The surface that this nanobody covered on its target, a zinc ribbon domain-containing protein from Alphaproteobacteria, combined several loops with one side of a helix. The loops presented an aspartate among hydrophobic side chains, while the helix offered a mixture of charged, polar and nonpolar groups.

Target sequence: MSLLCQSCGMPFSRSGLAHGHESDGSPSADYCALCYDGGVFLQPAMKRTSMQHLVMHSFEREGWPNAAAWAATRHIAFLKRWRGTKTPQT

Starting nanobody: QVQLQESGGGLVQPGGSLRLSCAASGDISRFRLGGWYRQSPGKQRELVATIHETGETAHVYSVKGRFTISRENAKNAWYLQMNSLKPEDTGVYYCHARNRRNEDSWGQGTQVTVSS

Predicted starting complex, target first:
Amino acid sequence: MSLLCQSCGMPFSRSGLAHGHESDGSPSADYCALCYDGGVFLQPAMKRTSMQHLVMHSFEREGWPNAAAWAATRHIAFLKRWRGTKTPQT
Amino acid sequence: QVQLQESGGGLVQPGGSLRLSCAASGDISRFRLGGWYRQSPGKQRELVATIHETGETAHVYSVKGRFTISRENAKNAWYLQMNSLKPEDTGVYYCHARNRRNEDSWGQGTQVTVSS
């Protein structure tokens, strides 16, 4: 069981964040319910930088200064979802 | 093909409340996941909350404790109760459904404006 969602980087234990589900209905060891369901991501075409901005924006809405929100989201680049992902582009 | 229709948007003062409704039409008896997304001006569309067919819900950090997603039994509808609204919650809210084949359906969007 991962301590952080490997897509958005939010902690499971601190936030009470639910695990997502695999295609067989079992809980995902790696991904939260906001990112993942039915064995696939809710937004499979999302880019890593877009995820960073979304999470950063969520912190800012809770009153975090921009620099602190930026710093708190740098780890997203190293999560399982983003480490080996390649986007075909022309 | 499934069609989703949002309702309940509008103008409200900060601290106020709105209840959004998503009504589904067509053959939708088997949705696995329902949800709400929003898009603020100049920002990308973002997830707000999800409700799974088991009744399990999840909410993003910025709305936890203020917004509640719910689903009515025997109806093809789900709701977003929005309390303690802030100007930062302003945007177009879209309902979303995913079926057991992982096929997504989207509503047209309803405007929510939080301003004095």

Residues are numbered sequentially along each chain, not by an antibody scheme. All structures, and every judgement of whether an edit helped, hurt or preserved binding, came from computation rather than measurement.

In the starting model, the binder's CDRs met the target's loops, including the stretch from L34 to L42, while framework residues lay along the helix from target S50 to E62. Each variant was made from the baseline, meaning the best design up to that point, and compared with it.

## Variant 1: R32E

R32E made predicted binding much weaker. The binder's R32, in CDR1, had rested against target D37 and formed a salt bridge with it. With glutamate there, the complex could not be modelled with confidence. Reversing the charge probably replaced attraction to the aspartate with repulsion.

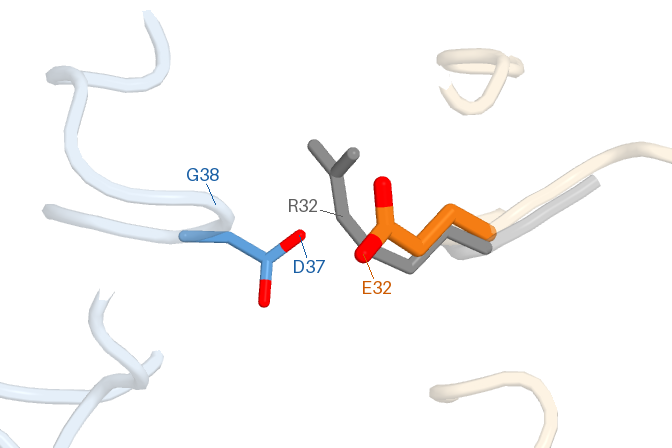
R32E laid onto the baseline's pose near target D37 and G38, with the old side chain gray, the new one orange and target residues blue. These views use one predicted model apiece and draw its polar contacts as dashes; the discussion ignores those that don't recur across predictions.

## Variant 2: R98Q

With R98Q, computed binding went down sharply. From CDR3, the binder's R98 had hydrogen-bonded to the backbone of target F41 and L42 and lain against L42. The variant had no reliable docking arrangement. Glutamine can also donate hydrogen bonds, but it is shorter and uncharged, and may have been a poor partner for that backbone.

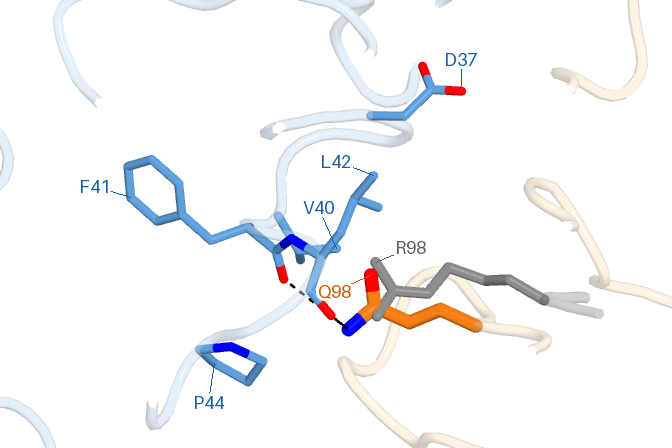
R98Q with target D37, V40, F41, L42 and P44.

## Variant 3: N99D

N99D left predicted binding about the same. Neither asparagine nor aspartate at this CDR3 position kept up any contact with the target, which may be why the added negative charge was tolerated. The starting design remained the baseline.

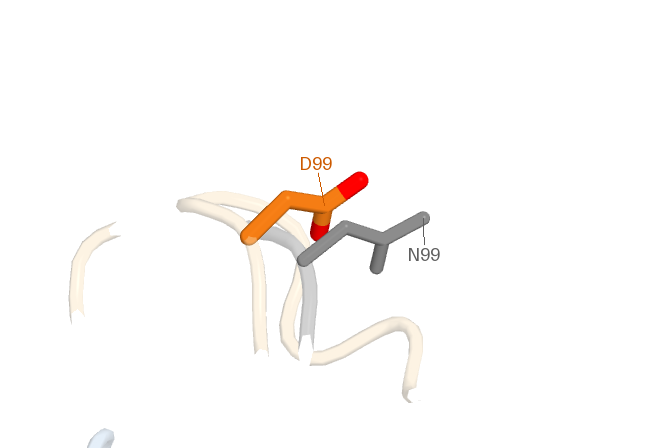
N99D, with no target residue near enough to be drawn.

## Variant 4: R98V

R98V was expected to reduce affinity greatly. Valine is short and branched, and its side chain cannot supply the hydrogen bonds that the binder's arginine made to the backbone of target F41 and L42. Losing both reach and polarity could explain why the binder's placement became uncertain.

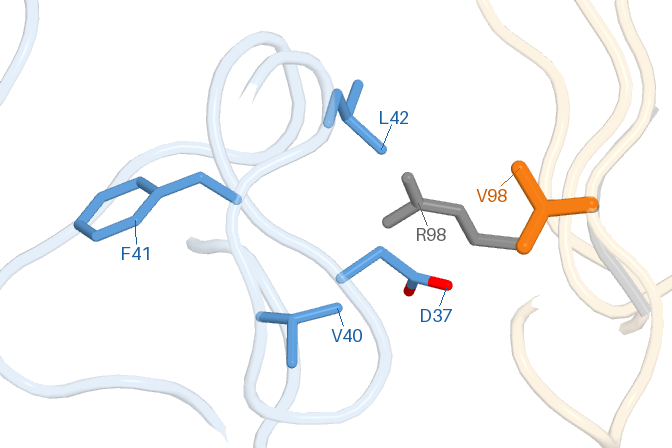
R98V laid onto the baseline's pose, with target D37, V40, F41 and L42.

## Variant 5: R98L

The modelled interaction got far weaker with R98L, and no trustworthy bound structure emerged. Leucine is longer than valine and might in principle suit target L42, which the arginine had touched. An aliphatic side chain was apparently not enough without the arginine's charge and hydrogen bonding.

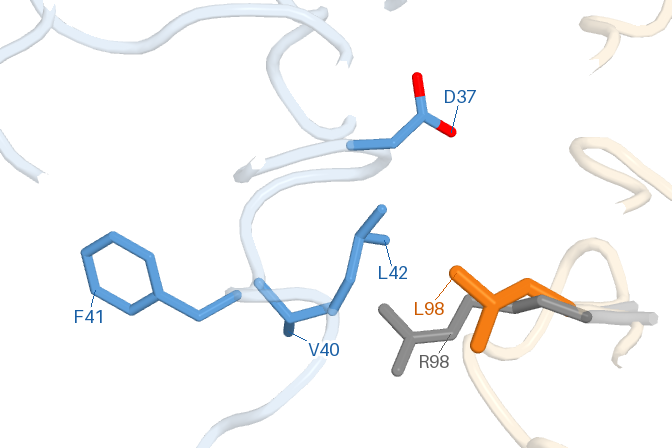
R98L with target D37, V40, F41 and L42.

## Variant 6: R32S

The R32S variant was predicted to bind much more weakly. Serine removed the binder's salt bridge to target D37 without introducing a repelling charge, yet the docking was again unresolved. This suggested that the arginine made a contribution of its own, beyond simply not being acidic.

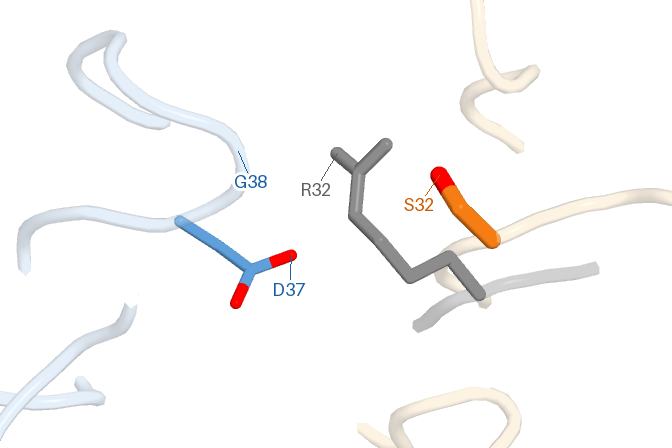
R32S with target D37 and G38.

## Variant 7: R98F

R98F lowered computed binding, though less severely than the earlier edits at this position. The binder's phenylalanine still lay against target L42, but the hydrogen bonds to the backbone of F41 and L42 were gone. A broad, flat ring may have replaced some of arginine's packing, better than glutamine, valine or leucine could, while supplying none of its polar interactions.

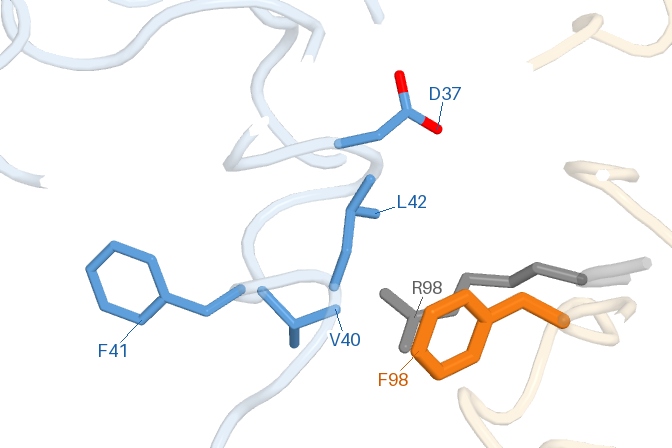
R98F with target D37, V40, F41 and L42.

## Variant 8: R32Y

Predicted binding was far weaker with R32Y. Tyrosine offers bulk and a hydroxyl group, but no positive charge to pair with target D37 as the binder's arginine had. The model found no dependable way to seat the variant, so size alone did not seem to be what this site needed.

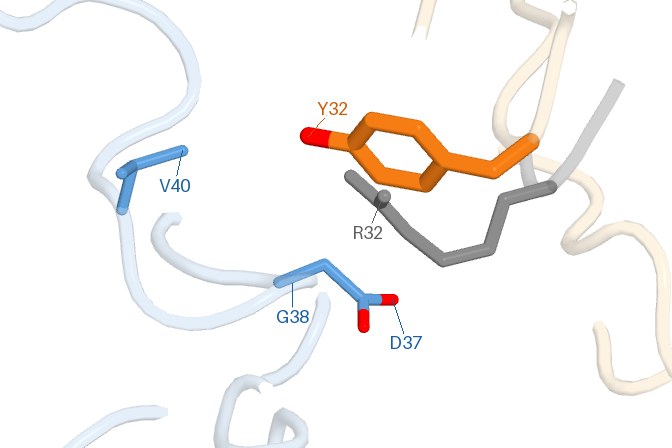
R32Y with target D37, G38 and V40.

## Variant 9: H59F

H59F strengthened the modelled interaction and became the baseline. In CDR2, the binder's histidine had only grazed target L34, whereas phenylalanine brushed both L17 and L34. Elsewhere, binder K64 came to rest against target S15, while binder E46 lost its packing with target L54 and binder V60 lost its packing with target L34. A more hydrophobic ring plausibly suited the leucines, although such light contacts and mixed shifts left the cause uncertain.

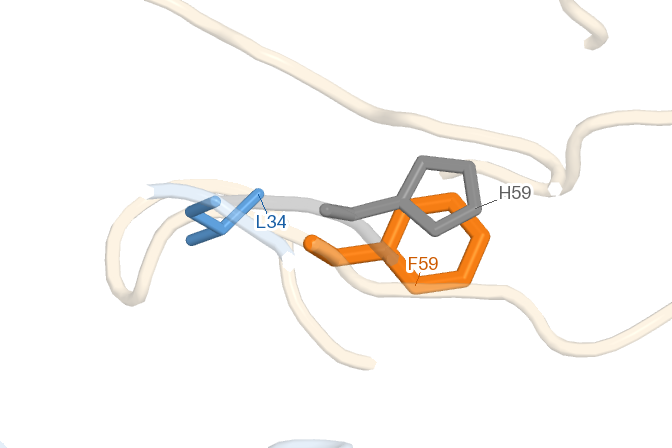
H59F beside target L34.

## Variant 10: N102G

Computed binding fell steeply with N102G. In the baseline, this CDR3 asparagine lightly touched target D37, G38 and V40, and glycine made no lasting contact. Binder R98 gained hydrogen bonds to the backbone of target D37 and V40. At the helix, however, binder S62 lost its backbone hydrogen bond to target S58, and binder K86 lost its salt bridge with target E62. Glycine may have loosened CDR3 and shifted the whole binder, costing more than the asparagine's slight contacts would suggest.

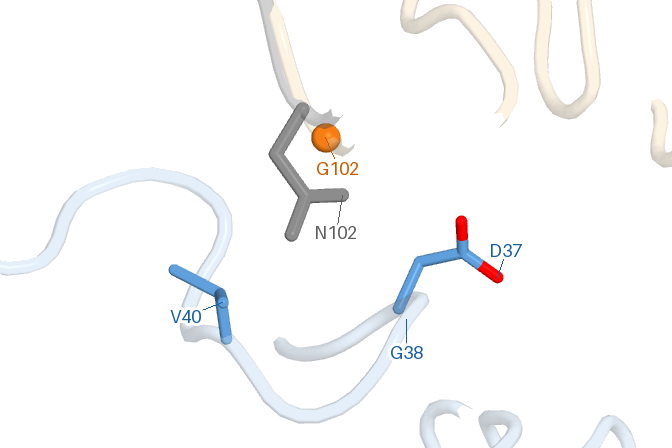
N102G with target D37, G38 and V40.

## Variant 11: G34L

G34L was expected to enhance affinity, and it was carried forward alongside H59F. Neither glycine nor leucine at this CDR1 position touched the target consistently, and the only contact change was that binder K64 stopped packing against target S15. The contacts did not explain the gain. Leucine may have steadied the nearby CDR1 residues, since it restricts the backbone more than glycine does.

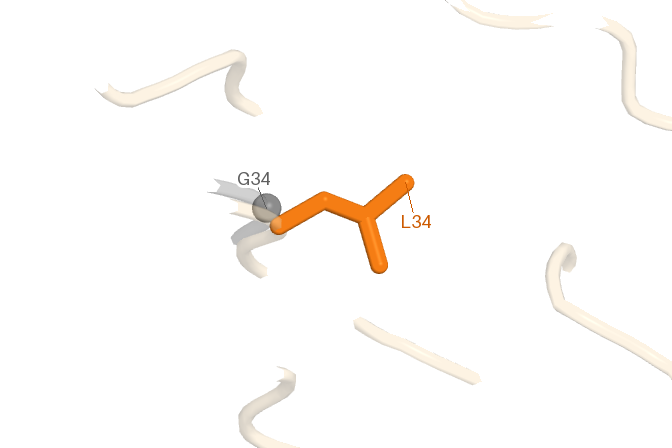
G34L, with no target residue within drawing range.

## Variant 12: F59H

Reverting with F59H made predicted binding weaker. Both rings at binder position 59 only skimmed target L34, and binder V60 recovered its packing against that leucine without making up the loss. The preference for phenylalanine therefore held with G34L present, perhaps because it is less polar than histidine.

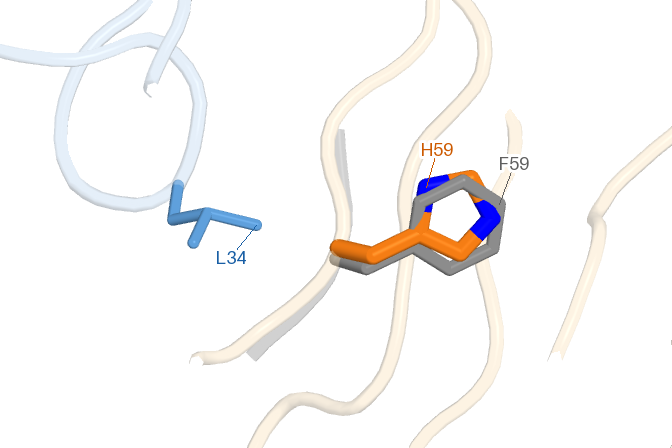
F59H beside target L34.

## Variant 13: R32G

With R32G, the modelled interaction got much weaker and the binder had no well-defined position on the target. Glycine removed the entire side chain that had lain against target D37 and paired with its charge. The improvements elsewhere evidently had not made that contact dispensable.

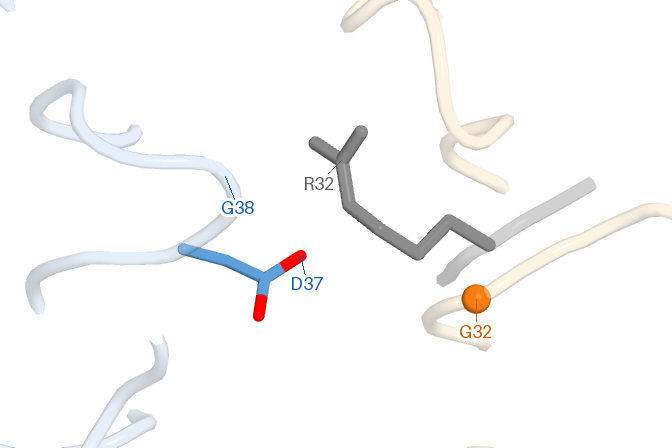
R32G with target D37 and G38.

## Variant 14: R32S

R32S, now made on the baseline carrying H59F+G34L, was again predicted to bind far more weakly. As before, the bound arrangement was uncertain. A short hydroxyl side chain seemed unable to replace the binder's salt bridge to target D37 in either background.

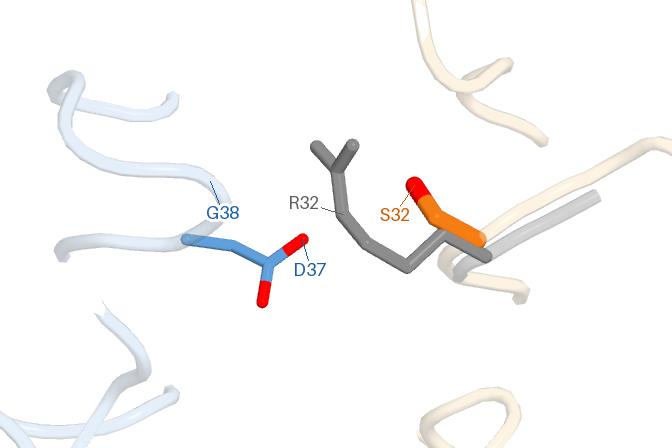
R32S in the newer baseline, with target D37 and G38.

## Variant 15: R32N

A large drop in computed binding followed R32N. Asparagine can donate a hydrogen bond to a carboxylate, but it lacks the length and charge with which the binder's arginine engaged target D37. No convincing complex was obtained, which fitted the idea that neutral polarity was insufficient here.

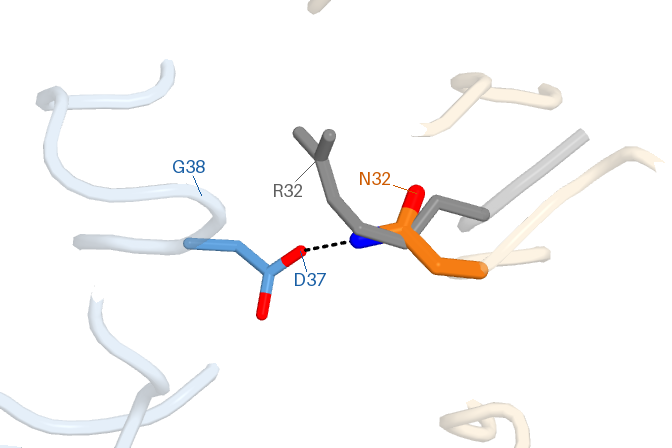
R32N with target D37 and G38.

## Variant 16: H52Y

H52Y was expected to reduce affinity substantially. The binder's H52, in CDR2, had sat against target H21 and hydrogen-bonded to target D37. With tyrosine, the binder could not be placed reliably. The longer side chain may have crowded this spot or held its polar group in the wrong position.

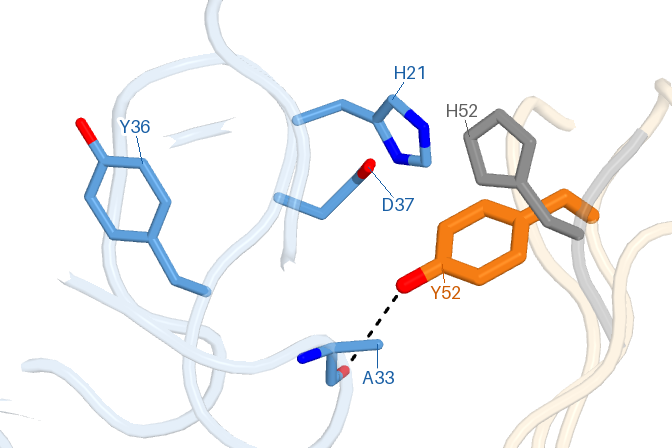
H52Y with target H21, A33, Y36 and D37.

## Variant 17: D104N

Predicted binding was stronger with D104N, which joined the baseline. Neither residue at this CDR3 position had a persistent target contact. Binder R98, however, gained a salt bridge with target D37, while binder H52 lost its hydrogen bond to the same aspartate. Removing a negative charge from CDR3 may have freed R98 to pair with the target. Because N99D had made little difference, the location of the charge probably mattered more than the loop's net charge.

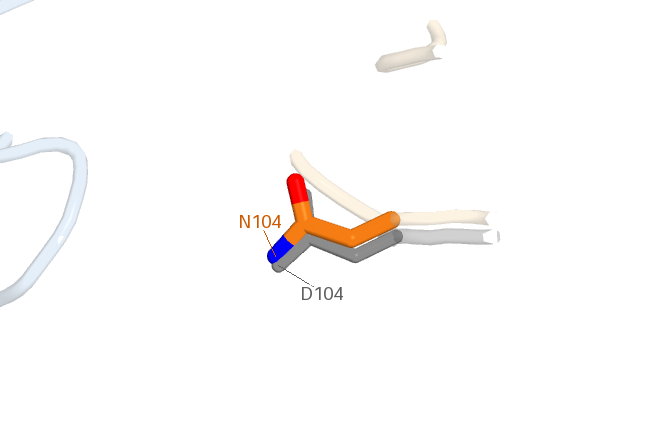
D104N, with no target residue close enough to appear.

## Variant 18: F59I

F59I brought computed binding down. The binder's phenylalanine had made glancing contact with target L17 and L34, while isoleucine reached only L34. Taken with the histidine results, this suggested that the position favored a side chain that was both large and nonpolar, though the contacts were faint throughout.

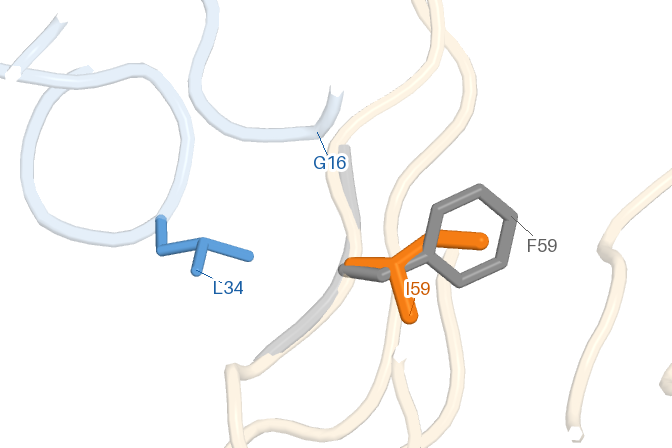
F59I with target G16 and L34.

## The resulting design and the target's preferences

The best design overall carried G34L+H59F+D104N. It was predicted to bind much more tightly than the starting nanobody, and its interface was modelled with confidence.

Final nanobody: QVQLQESGGGLVQPGGSLRLSCAASGDISRFRLLGWYRQSPGKQRELVATIHETGETAFVYSVKGRFTISRENAKNAWYLQMNSLKPEDTGVYYCHARNRRNENSWGQGTQVTVSS

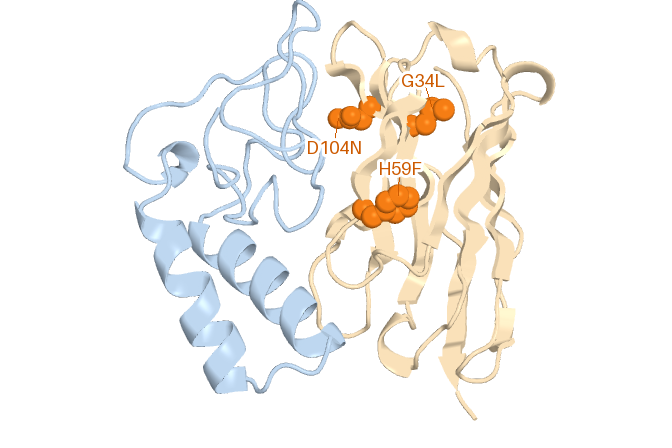
The whole final complex, with the target pale blue, the binder pale orange and side chains that differ from the start as orange spheres.

The predictions favored arginine at binder positions 32 and 98. In the final model both formed salt bridges with target D37, and R98 also lay against target L42. Acidic, small, neutral polar and aromatic replacements at 32 all fared very poorly. At 98, phenylalanine was the least damaging substitute but still fell short. The predictions also favored keeping histidine at binder 52, against target H21, and asparagine at binder 102, which hydrogen-bonded to the backbone of target G38. Tyrosine at 52 and glycine at 102 are best avoided on this evidence.

The computed gains came from the margins of the interface or outside it: phenylalanine over histidine or isoleucine at binder 59, leucine over glycine at binder 34, and asparagine over aspartate at binder 104. Binder position 99 accepted either asparagine or aspartate.

The framework supplied much of the remaining modelled interface. Binder E46 and K86 paired with target R61 and E62 respectively, binder Y61 lay against target M10, F59 and E62, and binder Q44 met target S50 and L54. These positions were never edited, so their preferences remain untested. Overall, the predictions favored a binder that kept long, positively charged side chains directed at target D37 and offered a nonpolar ring near target L17 and L34.